# A nanobody against RsfS, side chain by side chain

Our target is ribosomal silencing factor RsfS from Saprospira.

Target sequence: MNKQELSQKEEKMPQLQDLLAVAVEAMQDRKAVNIVSLDLSGVDEASTNIFLICHGTSSTHINGIAKNIEKALWEQLGERPNHTEGKQGGHWRLLDYFTLVIHVFNEEKRKFYNLEGLWSDADRKEYPTL

Starting nanobody, numbered sequentially along the chain: EVQLVESGGGVVQPGGSLRLSCAASGFIFSLQPMYWYRQAAGIERELIASIGSGGSTNYVDSVKGRFTISRDNSENTMYLQMNSLRAEDTGLYYCATDLLSGGRLGTVWGQGTLVTVSS

Modelled complex:
């Protein structure tokens, strides 16, 4: 594609930066705990570009965070998840947007699955909370 | 190129007011949560205020009621109105956002604007 076609294509589709910005804000708005991203783009085995991880303090909180992320991505960017998991369990929600995969855990499940340790070679970033 | 440029700092008496500005370019400002941090001498930068893309705001307790964060998405500019300034508000004030820049996730900082509150 020439540069103009690539620029127009990028303008019509939300880019990873846009998904990340909206998802992080949606987490912050619901007081998600310890918001972290793992940038996997430099890891050969990875099937996605970024994991965005946080936890909530109750099943209601976890579900509220996940619902707010879905709402924000739809309202601001017109994006729906390709796949979701955990809607009925209340301990872990997965929202898959292809290049961005979002995990909202309870704290126990976050420690158990230890995605942050498993992907210790990823570029890790913490996001501010107030 | 992503840039954040702060302005509006200066020397002010206790109880005075200042308005800081942060001009942003190189990204879709209207989608980004934005932050003000401050750094006093010998202390790590501390987050003091945040504003979401839709205008929702949060503050640390030490500035709540005295500082007001706002944004003008049409001008790609964030503001910090600082009232009832105290000596402990002295420091370097930075605007910030979190971006994927050059293929890496990072915090983008301005160069900072100095606020000095002294009698």
């Amino acid at each position: 594609m020439n540069k103009q076609e690539l620029s127009q294509k990028e303008e019509k589709m939300p880019q990873l930066q846009d998904l990340l910005a909206v998802a992080v804000e949606a987490m912050q708005d619901r007081k998600a705990v310890n918001i972290v991203s793992l940038d996997l783009s430099g890891v050969d085995e990875a099937s996605t570009n970024i994991f965005l991880i946080c936890h909530g303090t109750s099943s209601t909180h976890i579900n509220g965070i996940a619902k707010n992320i879905e709402k924000a991505l739809w309202e601001q960017l017109g994006e729906r998840p390709n796949h979701t998991e955990g809607k009925q369990g209340g301990h872990w929600r997965l929202l898959d947007y292809f290049t961005l995969v979002i995990h909202v855990f309870n704290e126990e499940k976050r420690k158990f699955y230890n995605l942050e340790g498993l992907w210790s070679d990823a570029d890790r970033k913490e996001y501010p909370t107030l | 190129e992503v840039q954040l440029v702060e302005s509006g700092g200066g020397v002010v008496q206790p109880g005075g007011s200042l308005r800081l500005s942060c001009a942003a370019s190189g990204f879709i400002f209207s989608l980004q949560p934005m932050y003000w941090y401050r750094q006093a001498a010998g202390i790590e930068r501390e987050l003091i205020a945040s504003i979401g893309s839709g205008g929702s705001t949060n503050y640390v307790d030490s500035v709540k009621g005295r500082f007001t964060i706002s944004r003008d998405n049409s001008e790609n500019t964030m503001y910090l109105q600082m009232n009832s300034l105290r000596a402990e508000d002295t420091g370097l004030y930075y605007c910030a956002t979190d971006l994927l820049s050059g293929g890496r996730l990072g915090t983008v900082w301005g160069q900072g604007t100095l606020v000095t509150v002294s009698s």

All the structures and outcomes here are predicted rather than measured, and real binding may differ.

## CDR3 and the target's Gln17 helix

We begin with Leu100 to Tyr in the nanobody's CDR3, and the mutant ranks better. Leucine rests against target Leu16 and Gln17, with a backbone hydrogen bond to Gln17. Tyrosine loses that bond in this model, but keeps the packing and extends it to target Leu20 and Ile50. The larger ring probably covers this hydrophobic patch more fully. This mutant becomes our incumbent, the best design so far, on which the next mutation is made.

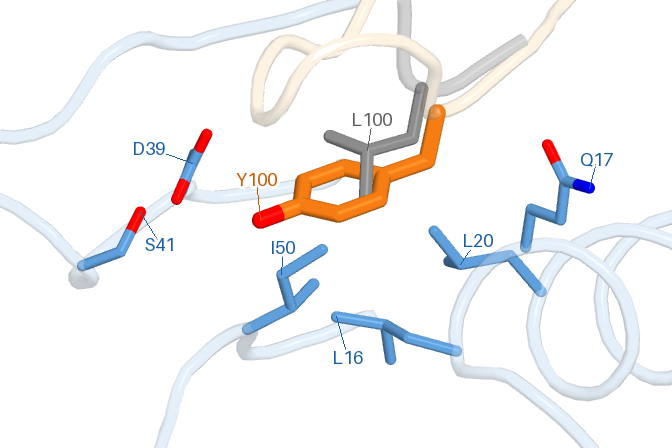
Leu100 to Tyr, with the old side chain gray, the new one orange, and target residues including Leu16, Gln17, Leu20 and Ile50 blue. Here and below, any dashes link polar atoms that lie close in one sampled model; the text goes by what most predictions agree on, which may be fewer bonds.

## CDR1 and CDR2 near target Gln28 and Asp29

Now take Tyr35 to Lys in CDR1. The calculation strongly disfavors it. Tyrosine hydrogen-bonds to target Gln28 and lies against Pro128, whereas the lysine mutant cannot be placed reliably on the target. A flexible, charged chain is plausibly a poor substitute for a flat ring with a polar tip.

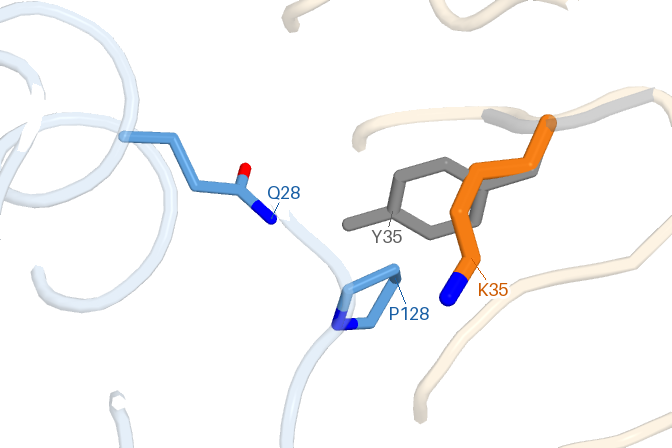
Tyr35 to Lys, laid onto the earlier design's pose beside target Gln28 and Pro128.

For Ser56 to Tyr in CDR2, the predicted effect is sharply negative. The incumbent's serine only grazes target Asp29, and with tyrosine the model finds no convincing complex. There is little contact to lose, so the trouble may be lack of room for a ring.

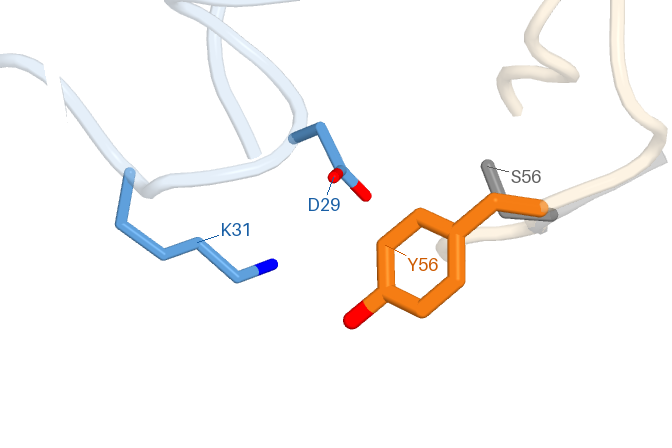
Ser56 to Tyr, with target Asp29 and Lys31.

## CDR3 and the target's strands

Next comes Leu105 to Asn, and the modelled interaction gets much stronger. In the incumbent, leucine leans on target Ile50. Asparagine instead hydrogen-bonds to Ser37 and Tyr127 on the target's strands. An amide can both donate and accept hydrogen bonds, which seems to suit these hydroxyl-bearing neighbours. We carry Asn105 forward alongside Tyr100.

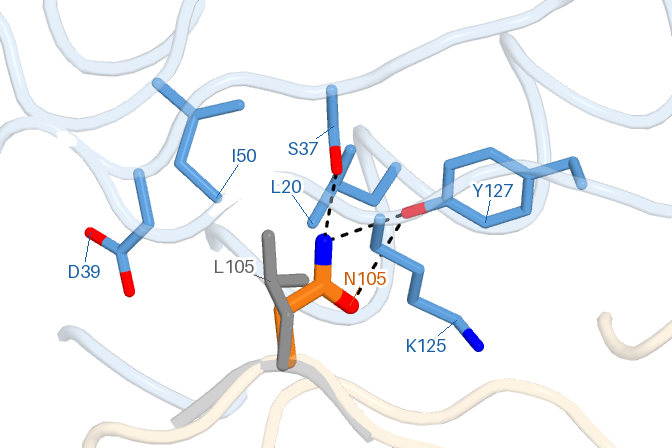
Leu105 to Asn among target Ser37, Ile50, Lys125 and Tyr127.

## Around the target's Gln17 and Asp18

Suppose we combine Tyr59 to Arg in CDR2 with Leu99 to Phe in CDR3. The ranking is essentially unchanged. Either residue at binder position 59 just brushes target Leu130, and either at 99 sits against target Gln17. The new side chains find no new partners, and we keep the incumbent.

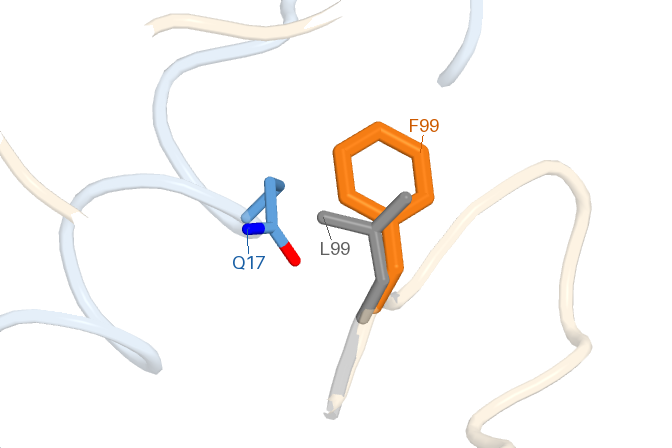
Leu99 to Phe beside target Gln17.

Gly102 to Tyr, also in CDR3, ranks far worse. Glycine has no persistent contact with the target, yet replacing it leaves the nanobody's placement uncertain. The contacts don't explain this, though the loop may need glycine's small size or backbone freedom.

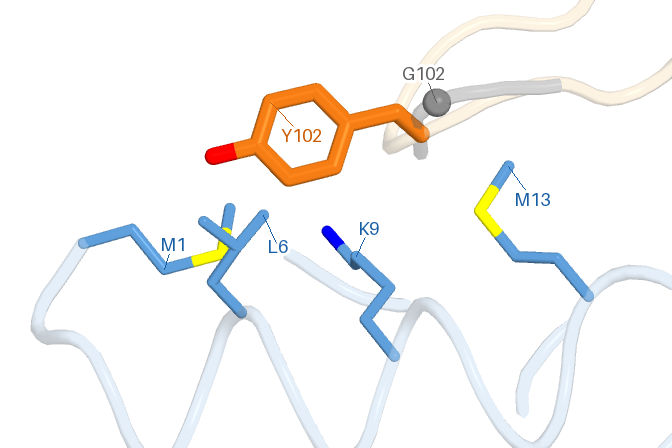
Gly102 to Tyr, with target Met1, Leu6, Lys9 and Met13.

What about Tyr100 to Phe in the binder? It is heavily disfavored by the calculation. Tyrosine covers target Leu16, Gln17, Leu20 and Ile50, while phenylalanine yields no trustworthy arrangement. Only a hydroxyl is removed, so perhaps a ring this long needs a polar tip. But we see no hydrogen bond from that hydroxyl, and leucine docks without one, so the cause remains open.

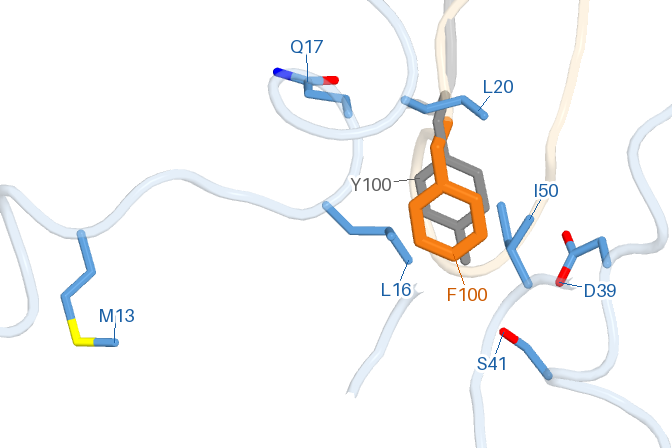
Tyr100 to Phe among target Leu16, Leu20, Asp39, Ser41 and Ile50.

Our next mutant pairs Leu31 to Met in CDR1 with Asp98 to Ile in CDR3, and the predicted effect is strongly negative. In the incumbent, Leu31 touches target Asp18 and Leu77, while Asp98 lies against target Lys125 and Tyr127 and forms a salt bridge with the lysine. The mutant has no dependable pose. Losing the charge pair is a reasonable suspect, but we cannot separate the mutations.

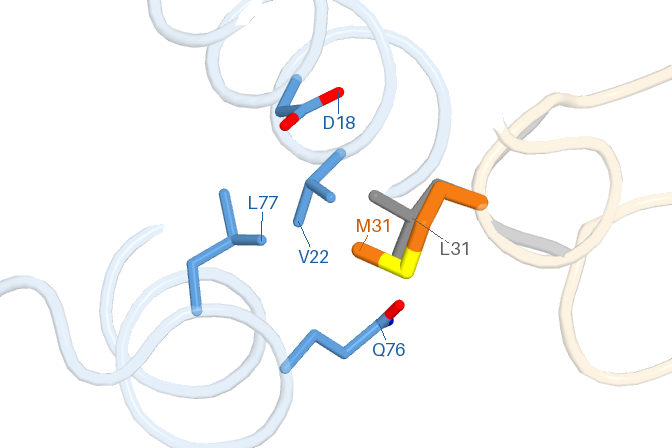
Leu31 to Met, laid onto the earlier design's pose near target Asp18 and Leu77.

With Tyr100 to Glu, the nanobody ranks far worse. The ring's packing against target Leu16, Gln17, Leu20 and Ile50 gives way to a complex the model cannot settle. A carboxylate is costly to take out of water and probably fits this largely nonpolar patch poorly.

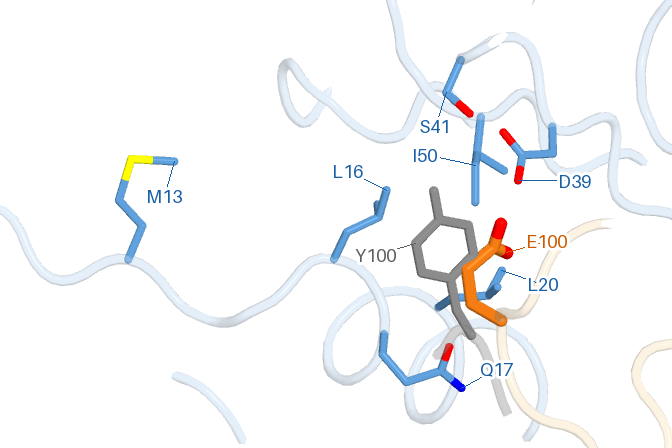
Tyr100 to Glu, with target Leu16, Gln17, Leu20 and Ile50.

## The CDR1 and CDR2 edges

Now consider Ile28 to Thr in CDR1 together with Thr57 to Ala in CDR2. The calculation favors the pair. Isoleucine skims target Asp18, and threonine skims both Gln17 and Asp18, while binder position 57 has no lasting contact before or after. These small differences don't explain the gain or tell us which mutation matters. Both go into the new incumbent.

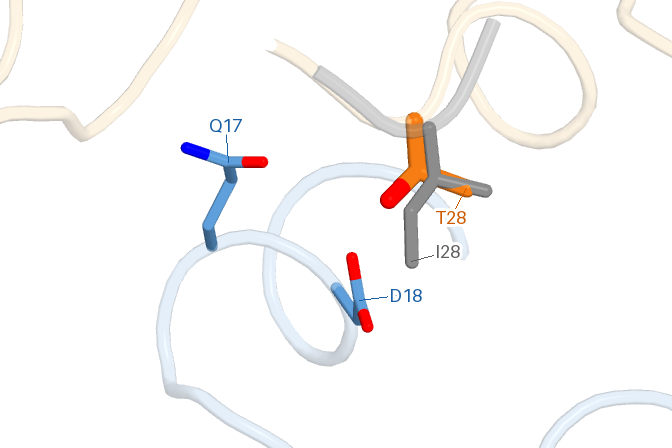
Ile28 to Thr near target Gln17 and Asp18.

Ser50 to Met in CDR2 has a roughly neutral predicted effect. Serine hardly reaches target Leu130, whereas methionine settles against Gln28, Thr129 and Leu130. Elsewhere, binder Asn58 gains a hydrogen bond to target Lys31, and binder Tyr100 regains packing with target Leu20. Notice that added contacts need not improve the ranking. Ser50 stays.

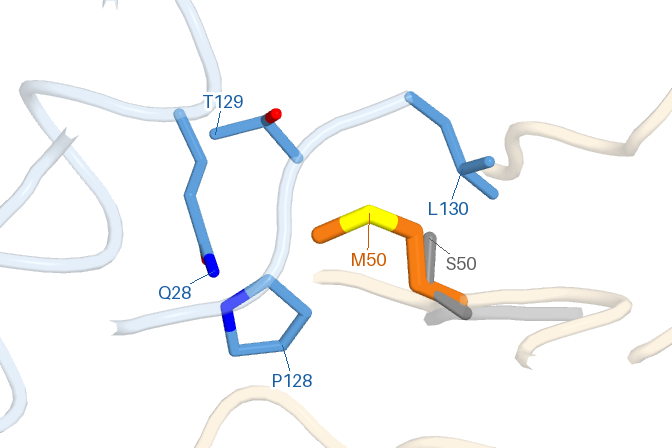
Ser50 to Met beside target Gln28, Thr129 and Leu130.

When we change Leu31 to His in CDR1, the modelled interaction gets much weaker. Packing against target Asp18 becomes a hydrogen bond to it, and binder Asn58 gains one to target Lys31. Those contacts alone don't account for the drop. Possibly leucine's shape and nonpolar surface are worth more here than a bond that must compete with water.

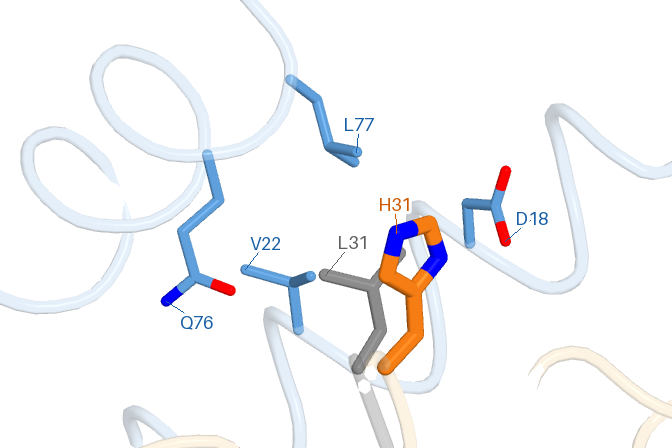
Leu31 to His, with target Asp18, Val22, Gln76 and Leu77.

## CDR3 across helix and strands

Back in CDR3, Tyr100 to Pro is strongly disfavored by the calculation. In this incumbent, tyrosine meets target Leu16 and Ile50 and makes a backbone hydrogen bond to Gln17. Proline only packs against target Gln17 and Leu20, although binder Thr28 picks up a hydrogen bond to target Asp18. Proline's short reach, rigidity and missing backbone NH could all contribute.

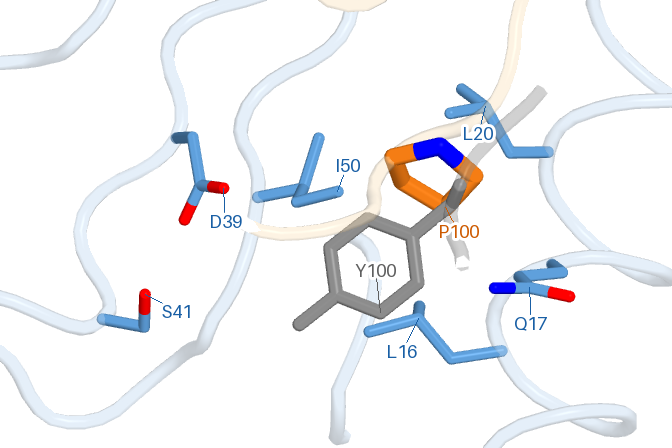
Tyr100 to Pro among target Leu16, Gln17, Leu20 and Ile50.

Further along the loop, Asn105 to Ser ranks worse. The hydrogen bonds to target Ser37 and Tyr127 disappear, leaving serine against Lys125, and binder Tyr100 loses its backbone bond to target Gln17. Recalling leucine here, we can infer that the site needs both polarity and reach, and serine is probably too short.

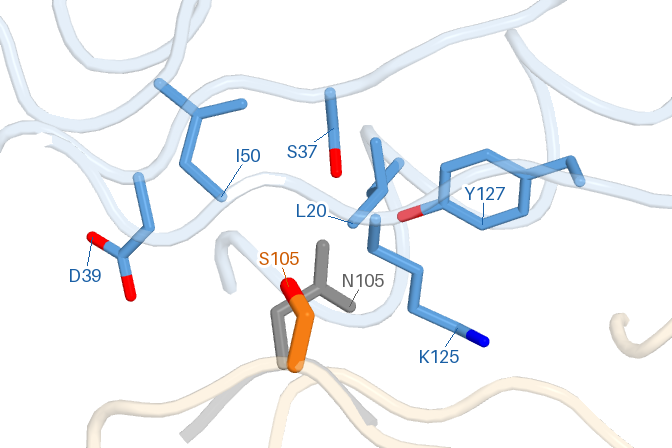
Asn105 to Ser, with target Ser37, Lys125 and Tyr127.

## Target Gln28 and the C-terminal stretch

For Tyr35 to Gln in CDR1, the predicted effect is large and negative. Glutamine still touches target Pro128 but lacks the hydrogen bond to Gln28, and the backbone bond from binder Tyr100 to target Gln17 goes too. Together with the lysine mutant, this suggests that the rigid ring holds a polar group where flexible chains do not.

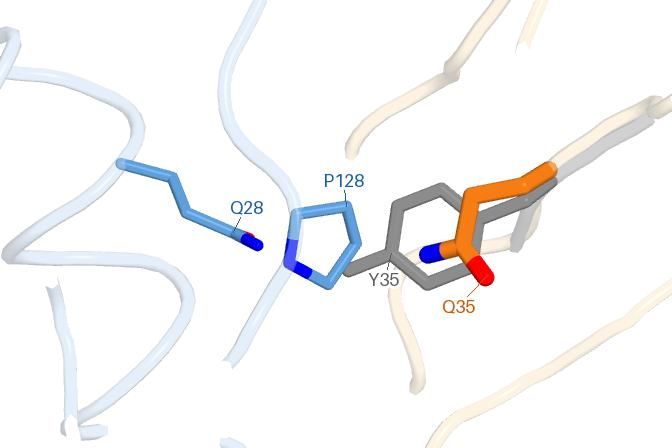
Tyr35 to Gln beside target Gln28 and Pro128.

Combine Ser50 to Tyr in CDR2 with Thr107 to Gln in CDR3, and the modelled interaction becomes far weaker. Where serine scarcely meets target Leu130, tyrosine lies against Gln28, Thr129 and Leu130. Glutamine gives up threonine's hydrogen bond to target Lys125 and only brushes Lys125 and Pro128. The lost bond, the bulky ring or both could be responsible, and neither mutation is kept.

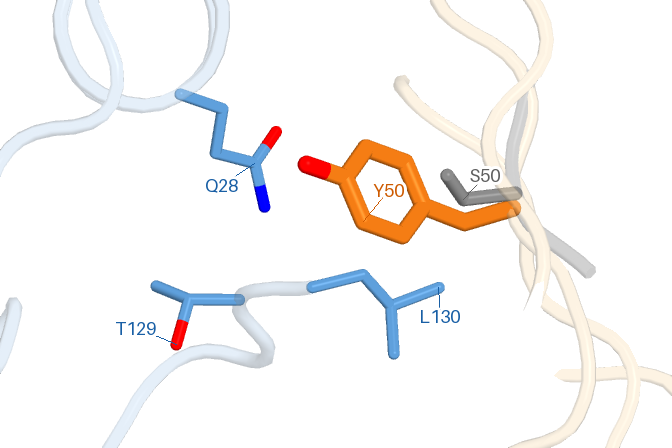
Ser50 to Tyr, with target Gln28, Thr129 and Leu130.

## The whole interface

The best design overall carries Ile28 to Thr, Thr57 to Ala, Leu100 to Tyr and Leu105 to Asn. It ranks far better than the start, and its interface is predicted with confidence.

Its sequence: EVQLVESGGGVVQPGGSLRLSCAASGFTFSLQPMYWYRQAAGIERELIASIGSGGSANYVDSVKGRFTISRDNSENTMYLQMNSLRAEDTGLYYCATDLYSGGRNGTVWGQGTLVTVSS

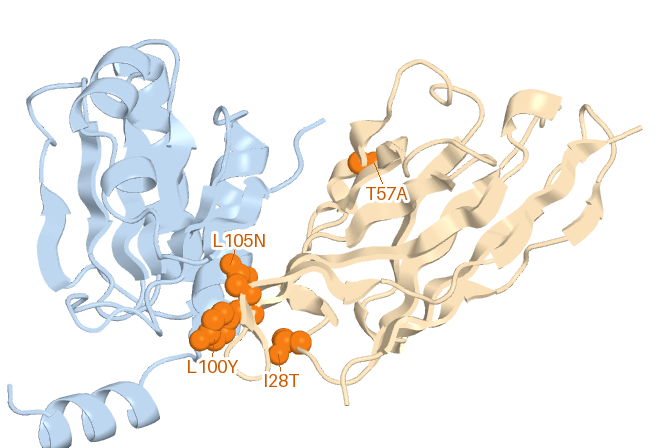
The whole final complex, with the target pale blue, the binder pale orange and side chains that differ from the start as orange spheres.

So what does RsfS want from a binder? In CDR3, the predictions favor tyrosine at 100 over target Leu16 and Ile50, and asparagine at 105 bonding to target Ser37 and Tyr127. They also favor keeping the binder's acidic Asp98 and hydroxyl-bearing Thr107 beside target Lys125, though neither is tested alone.

In CDR1, they favor leucine at 31 against target Asp18, and tyrosine at 35 spanning target Gln28 and Pro128. The rest of the modelled interface places binder Pro33 and Ser53 at target Glu25, binder Leu47 and Asn58 at target Leu130, and binder Leu99 at target Gln17. The binder's Thr28 and Ala57 are favored as a pair.

The predictions argue against tyrosine at binder positions 56 and 102, flexible polar chains at 35, histidine at 31, and glutamate, proline or even phenylalanine at 100. Extra bulk at 50 brings no computed gain, so look for a side chain whose shape and polarity match its patch, beyond simply touching more of the target.